The target is an RNA recognition motif domain-containing protein from Niveibacterium.

Target sequence: MSLWIANINPEATDDDIRELVRKYCGIEVPEIRREPGDGTRPAAQLIFPDVNNTVLQEFQKRLHGMFWKERTISVQIM

Starting antibody Fv, with VH and VL each numbered sequentially: VH: DVQLVESGGGLVQPGGSRKLSCAASGFTFSEYDMHWVRQAPEKGLEWVAYIMDTKNLQYYADTVKGRFTISRDNPKNTLFLQMTSLRSEDTAMYYCARGYYDPKTDSHFIDVWGAGTTVTVSS VL: DIQLTQSPASLAVSLGQRVTISCRASESPSYNPLGYIQWYQQKPGQPPKLLIYANSNLYSGVPARFSGSGSGTDFSLNIHPVEEDDIAMYFCQQIGLFSVTFGGGTKLEIK

Predicted complex (target, then binder):
């Protein structure tokens, strides 16, 4: 199971993303896959192999629409 | 000084409604999660409701779901609890409480409490 | 919801003695740093006050005679030496992914 986070600040690091997830979801994300696109609206896939769909929906609720590092991020379950 | 001041308590009839307010000062209100916690006379603490700093997410205790609504007005530094369909078991001191996140320990806790406001549900 | 069970429900001790209050969680949630328990003190007529956060961290301004320990599902608050100012109710608390829970409380009295 994974989350797709879009519209990430291009300067955000993997550590910044891990800190965001620790703060709002209470978990260390095992794997991050970056998707740069054309560079203007980078995205990332957060891989949670041991998280069920109900908990993943809760993570989405906590993160989606958040204003983070000067951008409003969008979060979807993949 | 971090301060939380509750208001809006009082006597209300069963089935009635009441809106509590909590005025926050001494900190950047919009950066903190907030809670309502209640305590019936001579009883323990019961968590009531939570609202995220961005107000995107709210949680409620099962005992109040569908009857209570937590909300916040970040520009006005104010937390609210709208209570409806009140019952005698809702009689309690209601505390406004600040949620704090400590990045060094990756922990969440309630660090500041108001003095409370009393709601009494009686005919 | 996770239940927190405190013991004892009440106790009376002499000044200077050691008190240990137990808090047991019904389960360890997998998606939250739930290994973290907070401890609160509530004196008569006052709101609760934070003593210990994240199991063992002393909150600013709290005397060093308070300490917390434990992990998993079993946690303790220790007070040594007990002073007159410690007459209060004590509550453990946990913030989970979906809800917040408090223990039932422990009343501490001085003989």
């Amino acid at each position: 199971m994974s989350l797709w986070i879009a519209n990430i600040n291009p300067e955000a690091t993997d550590d910044d993303i891990r800190e965001l997830v620790r703060k709002y979801c209470g978990i260390e994300v095992p794997e991050i896959r970056r998707e740069p696109g054309d560079g203007t609206r980078p995205a990332a896939q957060l891989i949670f192999p041991d998280v069920n769909n109900t908990v993943l929906q809760e993570f989405q609720k906590r993160l989606h629409g958040m204003f983070w590092k000067e951008r409003t991020i969008s979060v979807q379950i993949m | 000084d971090v301060q939380l001041v509750e208001s809006g308590g009082g006597l209300v009839q069963p089935g009635g409604s009441r809106k509590l307010s909590c005025a926050a000062s001494g900190f950047t209100f919009s950066e903190y999660d907030m809670h309502w916690v209640r305590q019936a006379p001579e009883k323990g603490l019961e968590w009531v409701a939570y609202i995220m700093d961005t107000k995107n997410l709210q949680y409620y205790a099962d005992t109040v779901k569908g009857r209570f609504t937590i909300s916040r007005d970040n520009p006005k530094n104010t937390l609210f609890l709208q209570m409806t369909s009140l019952r005698s078991e809702d009689t309690a001191m209601y505390y406004c409480a600040r949620g704090y996140y400590d990045p060094k320990t990756d922990s969440h806790f309630i660090d500041v409490w108001g003095a409370g406001t009393t709601v009494t549900v009686s005919s | 919801d996770i239940q927190l069970t405190q013991s004892p429900a009440s106790l009376a001790v002499s000044l200077g003695q050691r008190v240990t209050i137990s808090c047991r969680a019904s389960e360890s949630p997998s998606y939250n740093p739930l290994g973290y328990i907070q401890w609160y003190q509530q004196k008569p007529g006052q709101p609760p006050k934070l003593l210990i956060y994240a199991n063992s961290n002393l909150y600013s301004g709290v005397p060093a005679r308070f300490s917390g320990s434990g992990s998993g599902t079993d946690f303790s608050l220790n007070i040594h030496p007990v002073e007159e100012d410690d007459i209060a109710m004590y509550f453990c608390q946990q913030i989970g992914l979906f809800s917040v829970t408090f223990g039932g409380g422990t009343k501490l009295e001085i003989k």

All the structures and binding outcomes described here come from computation, and none from laboratory measurement.

Step 1. With the starting design as the reference, what does VH H108Y in CDR-H3 do?

Result: Predicted binding is much weaker, and the reference stays. VH H108 hydrogen-bonds to the backbone of target K23, near the end of a helix. With tyrosine there, the model cannot place the antibody on the target with confidence. The longer ring may be unable to make that bond within the space available, but so uncertain a structure cannot confirm this.

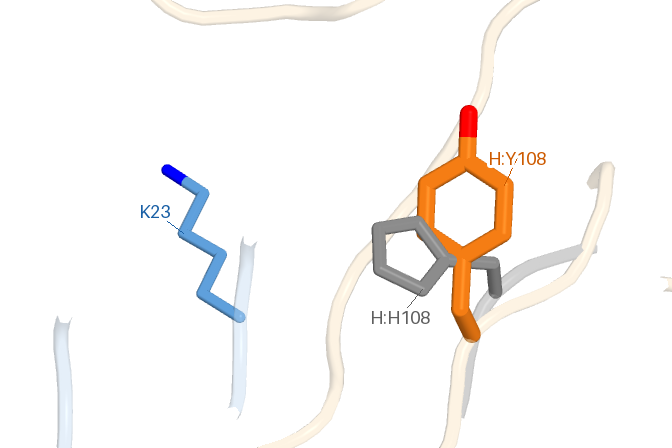
VH H108Y beside target K23, with the old side chain in gray, the new one in orange and the target in blue. Dashes in these pictures mark polar contacts in a single prediction; a bond that most other predictions lack is treated as absent in the text.

Step 2. What happens with VH Y101W + VL L97V, in CDR-H3 and CDR-L3?

Result: The pair weakens predicted binding and is dropped. VH Y101 rests against target K23, and the larger tryptophan reaches E19 as well. VL L97 lies against target F59 and R62; the shorter valine keeps the backbone hydrogen bond to R62 but gives up that packing. Elsewhere, VH L57 loses touch with target K61, and VH D106 comes close to the similarly charged target E28. The lost packing is a plausible cause, though the effects of the two mutations cannot be separated.

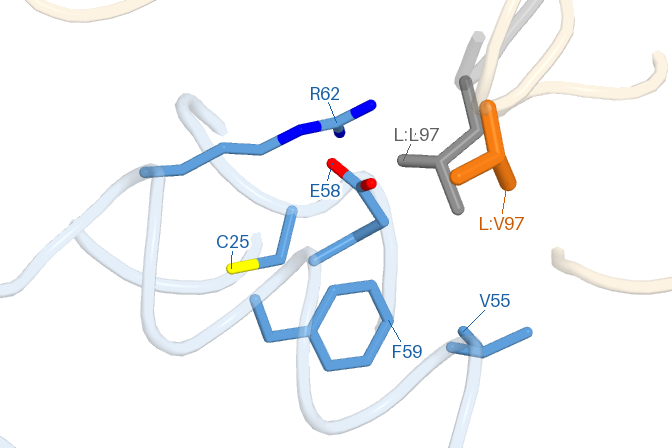
VL L97V with target C25, V55, E58, F59 and R62.

Step 3. How does VL N32I, in CDR-L1, compare with the reference?

Result: Predicted binding is essentially unchanged, so the reference stands. Asparagine and isoleucine both only graze G26, in a target loop. A hydrophobic side chain probably gains little here because it finds so little surface to cover.

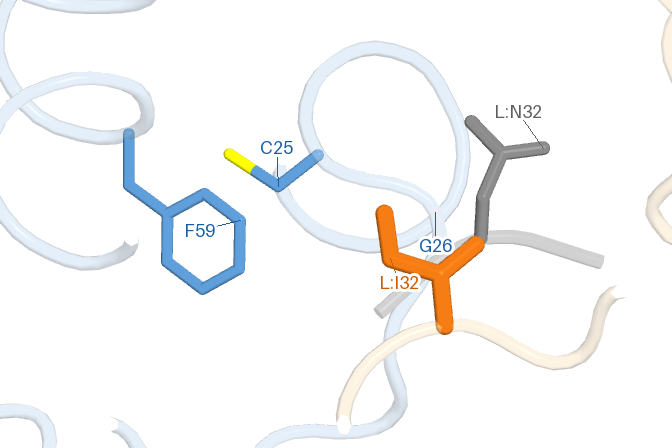
VL N32I with target C25, G26 and F59.

Step 4. What is the effect of VH D53E in CDR-H2?

Result: Predicted binding is much stronger, and this design becomes the reference. VH D53 hydrogen-bonds to target Y24. Glutamate keeps that bond and adds a salt bridge to target K23, while VH Y50 gains a hydrogen bond to target R62. The charge is the same, so the benefit likely comes from reach: an extra methylene lets the carboxylate sit more comfortably by these neighboring helix residues.

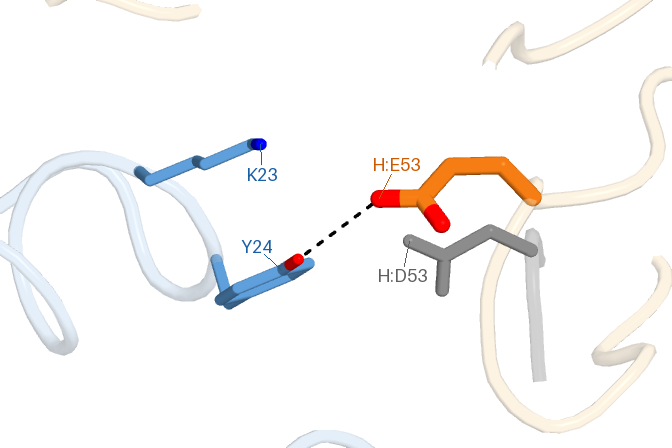
VH D53E with target K23 and Y24.

Step 5. What follows from VL N32L + L34M, both in CDR-L1?

Result: This combination gives weaker predicted binding and is not kept. In the current reference, VL N32 makes a backbone-to-backbone hydrogen bond with target G26, and VL L34 sits against the same glycine. The new L32 only brushes target C25, G26 and I27, while M34 contacts R62 instead. The VH E53 salt bridge to K23 disappears, as do the contacts of VH Y50 and M52 with R62. Such scattered losses suggest a shift in the fit, which cannot be assigned to either mutation alone.

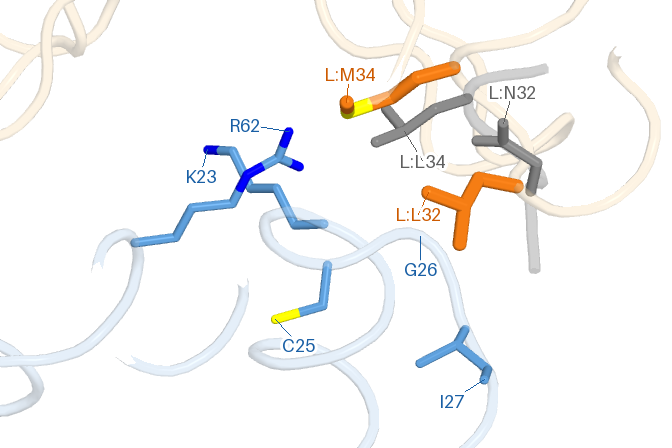
VL N32L + L34M with target K23, C25, G26, I27 and R62.

Step 6. How does the design respond to VL L97K in CDR-L3?

Result: Predicted binding becomes much weaker, and the mutation is discarded. In the reference, VL L97 nestles among target C25, E58, F59 and R62, with its backbone hydrogen-bonded to R62. Lysine holds no lasting contact with the target. VH Y50, M52 and K55 also lose R62, and new packing by VH H108 on K23 and VL F98 on R62 does not compensate. A positive charge is probably ill suited to a partly hydrophobic site bordered by arginine.

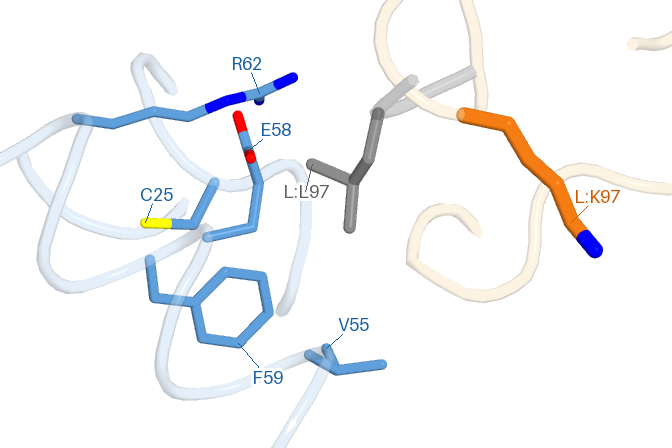
VL L97K with target C25, V55, E58, F59 and R62.

Step 7. What about VL L97F at the same position?

Result: Predicted binding is weaker, so leucine stays. Phenylalanine preserves the backbone bond to target R62 and the packing with E58, F59 and R62, but no longer meets C25. VL P33 comes off target G26 and VH Y50 loses its bond to R62, while VH K55 trades packing on R62 for a bond to the K61 backbone. Alongside the valine and lysine variants, this suggests that the site prefers leucine's size and shape as well as its hydrophobicity.

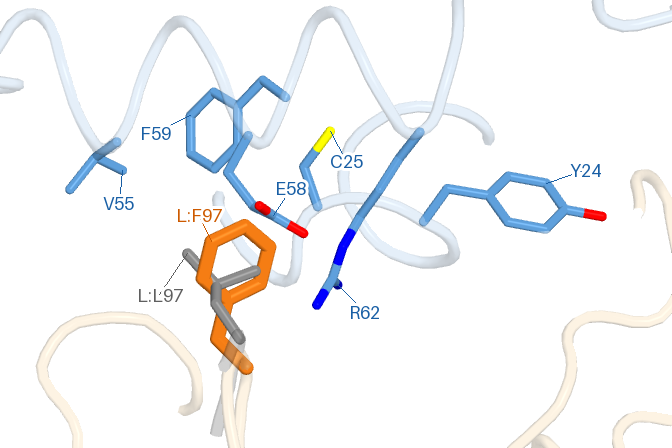
VL L97F with target Y24, C25, V55, E58, F59 and R62.

Step 8. What does VL Y31E, in CDR-L1, do?

Result: It makes predicted binding much weaker, and the reference is retained. VL Y31 leans on target I27, whereas glutamate has no consistent partner. A carboxylate is a poor substitute for an aromatic ring against a hydrophobic side chain, and the acidic target E28, next along the loop, may add repulsion. The lost contact alone hardly explains so large a drop.

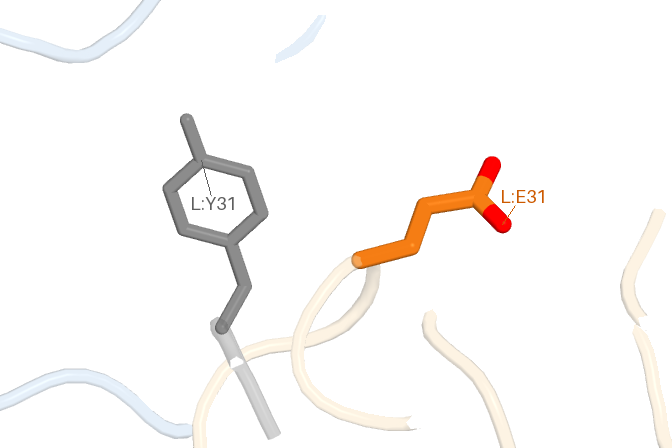
VL Y31E, with the old binder overlaid on the new pose and no target residue near enough to draw.

Step 9. How does VH T54V + D106S, in CDR-H2 and CDR-H3, fare?

Result: Predicted binding is stronger, and both mutations enter the reference. VH T54 contacts target Y24; valine, similar in shape but nonpolar, touches both Y24 and the strand residue M66. VH S106 still lies against target R22 but lacks the salt bridge that aspartate makes. VH Y101 gains packing and a hydrogen bond with target E19, and VH K55 exchanges its R62 contact for a bond to the K61 backbone.

The VH E53 salt bridge to K23 is lost too, so neither salt bridge appears essential. Better hydrophobic contact may help, as may removing an acid near target E19 and E28, but neither mutation is tested alone.

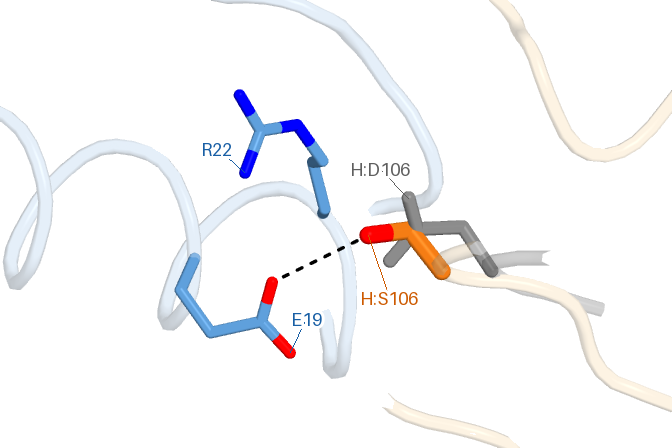
VH D106S with target E19 and R22.

Step 10. What comes of VL P33Y in CDR-L1?

Result: The mutation strengthens predicted binding and joins the reference. VL P33 touches target I27, while tyrosine spans from I27 in the loop to V55 in a helix. The broad ring probably helps by covering more hydrophobic surface. The gain comes even though VH Y50 loses its hydrogen bond to target R62 and VL L97 stops packing against that arginine.

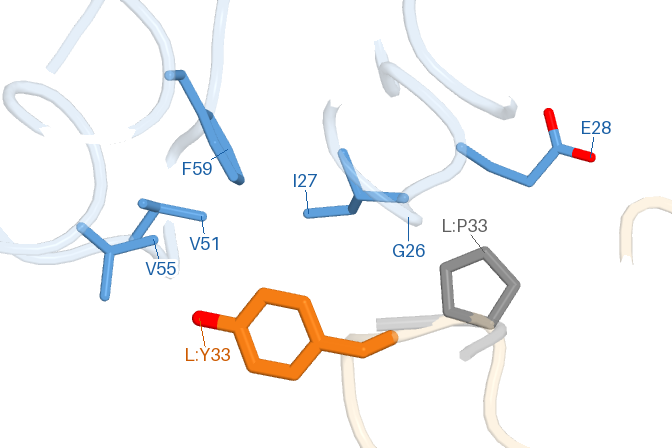
VL P33Y with target G26, I27, E28, V51, V55 and F59.

Step 11. What is the outcome of VH Y100V + P103E, both in CDR-H3?

Result: There is no clear change in predicted binding, and the pair is left out. Neither tyrosine nor valine at VH 100 keeps a regular contact with the target. VH P103 skims target E19, and glutamate packs against it, bringing like charges together. VH S106 also slips off target R22. The added packing may offset these costs, or this edge of the interface may simply matter little.

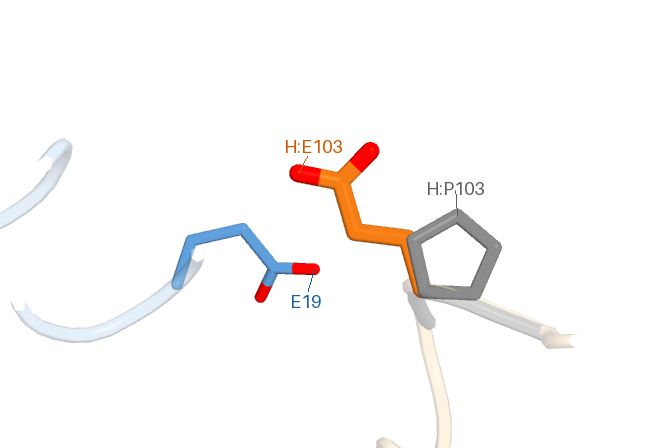
VH P103E with target E19.

Step 12. What happens with VL Y33G in CDR-L1?

Result: Weaker binding is predicted, so tyrosine remains. Glycine has no side chain to cover target I27 and V55, and nearby VL L34 loses its backbone bond to target G26. VL Y31 picks up I27 and VL L97 picks up E58 and R62, without making good the loss. This supports a role for the ring at VL 33, although glycine may also loosen the loop.

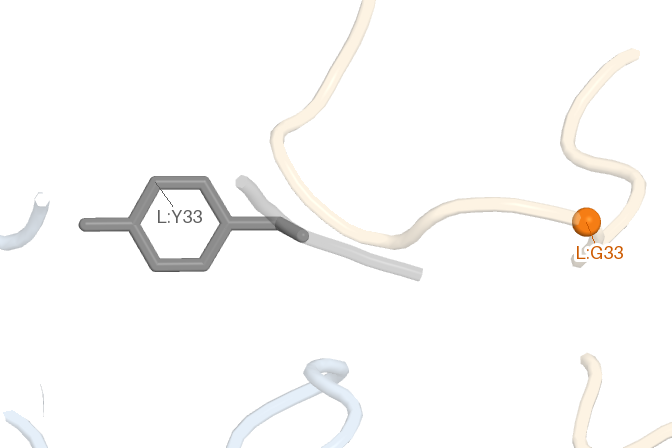
VL Y33G, with the old binder superimposed on the new pose and no target residue within drawing range.

Step 13. How does VH Y50H + VL F98I, in CDR-H2 and CDR-L3, compare?

Result: Predicted binding stays about level, and the reference is unchanged. VH Y50 has only a marginal contact with target R62 in this reference, and histidine has no stable one. VL F98 lies against target V55 and E58, while isoleucine keeps only E58. VL L97 gains packing with E58 and R62, which may balance these small losses.

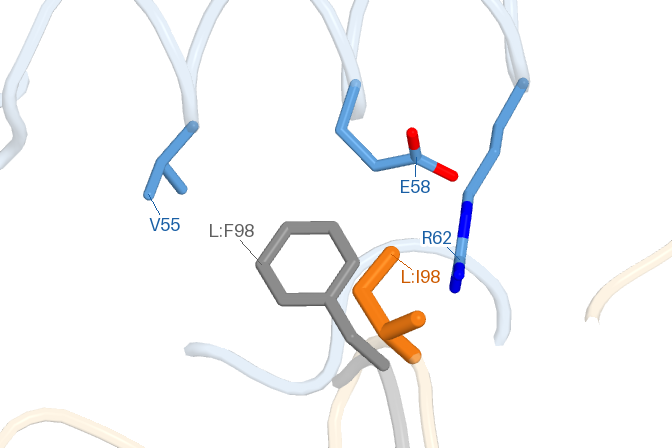
VL F98I with target V55, E58 and R62.

Step 14. What is the effect of VH P103K in CDR-H3?

Result: Predicted binding is about the same, and proline is kept. Lysine packs against target E19, which proline barely reaches, but forms no salt bridge despite the opposite charge. Since the design with glutamate here also shows no clear change, this position seems largely indifferent to charge, perhaps because it is exposed to water.

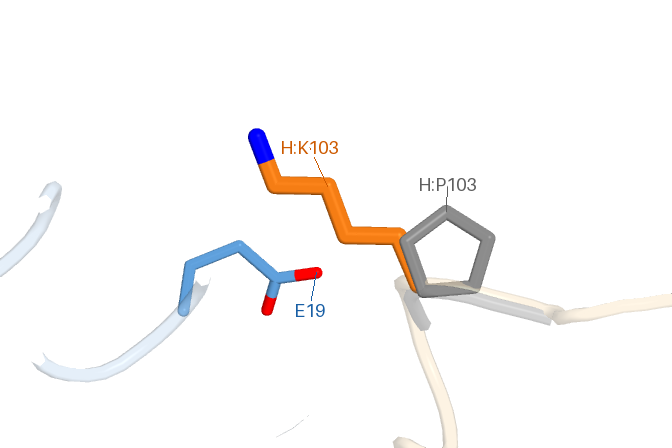
VH P103K with target E19.

Step 15. What does VL L34Q, in CDR-L1, do?

Result: With glutamine, predicted binding is weaker, and the reference holds. VL L34 now lies against target R22, G26, I27 and E28, and its backbone hydrogen-bonds to that of G26. Glutamine sustains none of these contacts. VH Y50 regains its bond to target R62 and VL L97 packs with E58 and R62, but this is not enough. Methionine also leaves G26 in step 5, albeit with a second mutation, so leucine's branched, nonpolar shape may be what seats this loop.

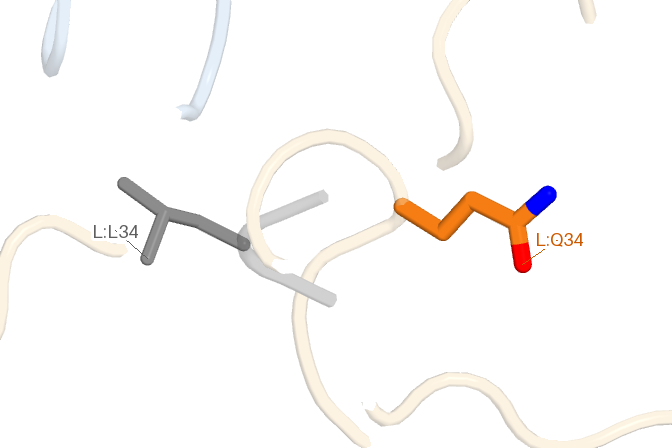
VL L34Q, with the old binder overlaid on the new pose and no target residue close enough to show.

The best design overall is the reference from step 10, carrying VH D53E + T54V + D106S and VL P33Y. Its predicted binding is much stronger than that of the starting design, and its interface is modelled with confidence.

Final sequence: VH: DVQLVESGGGLVQPGGSRKLSCAASGFTFSEYDMHWVRQAPEKGLEWVAYIMEVKNLQYYADTVKGRFTISRDNPKNTLFLQMTSLRSEDTAMYYCARGYYDPKTSSHFIDVWGAGTTVTVSS VL: DIQLTQSPASLAVSLGQRVTISCRASESPSYNYLGYIQWYQQKPGQPPKLLIYANSNLYSGVPARFSGSGSGTDFSLNIHPVEEDDIAMYFCQQIGLFSVTFGGGTKLEIK

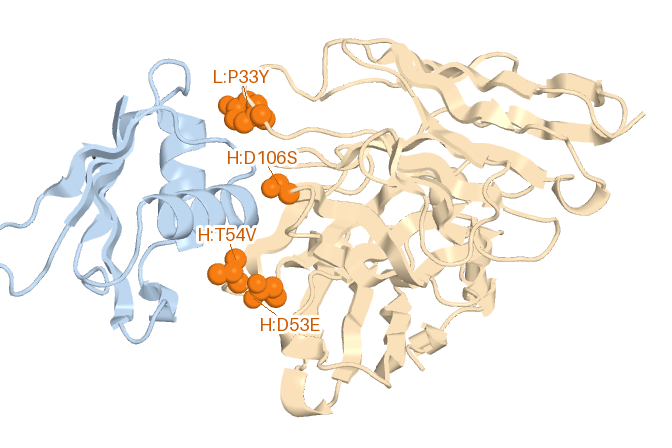
The whole final complex, with the target in pale blue, the binder in pale orange and the side chains that differ from the start as orange spheres.

The predictions favor a binder that grips two target helices and the G26 to E28 loop. At target K23 and Y24, they favor glutamate at VH 53 for its hydrogen bond to Y24 and histidine at VH 108 for its bond to the K23 backbone. Valine at VH 54 and serine at VH 106 are favored as a pair, with VH Y101 bonding to target E19. Along the loop, they favor leucine at VL 34 and an aromatic ring at VL 33 that covers target I27 and V55. On the other helix, leucine at VL 97 fits against target F59 and bonds to R62 through its backbone. VH M52, K55, L57 and Y59 add contacts around target E58, K61 and R62, though their side chains are untested.

The changes to avoid, by these predictions, are tyrosine at VH 108, a charged or aromatic replacement for VL L97, glutamate at VL 31, glycine at VL 33 and glutamine at VL 34. VH 103 tolerates either charge, and VH 50, VH 100 and VL 98 appear forgiving in the pairs tried. Overall, the models favor close-fitting nonpolar side chains and well-placed hydrogen bonds over adding charge merely because an opposite charge lies nearby.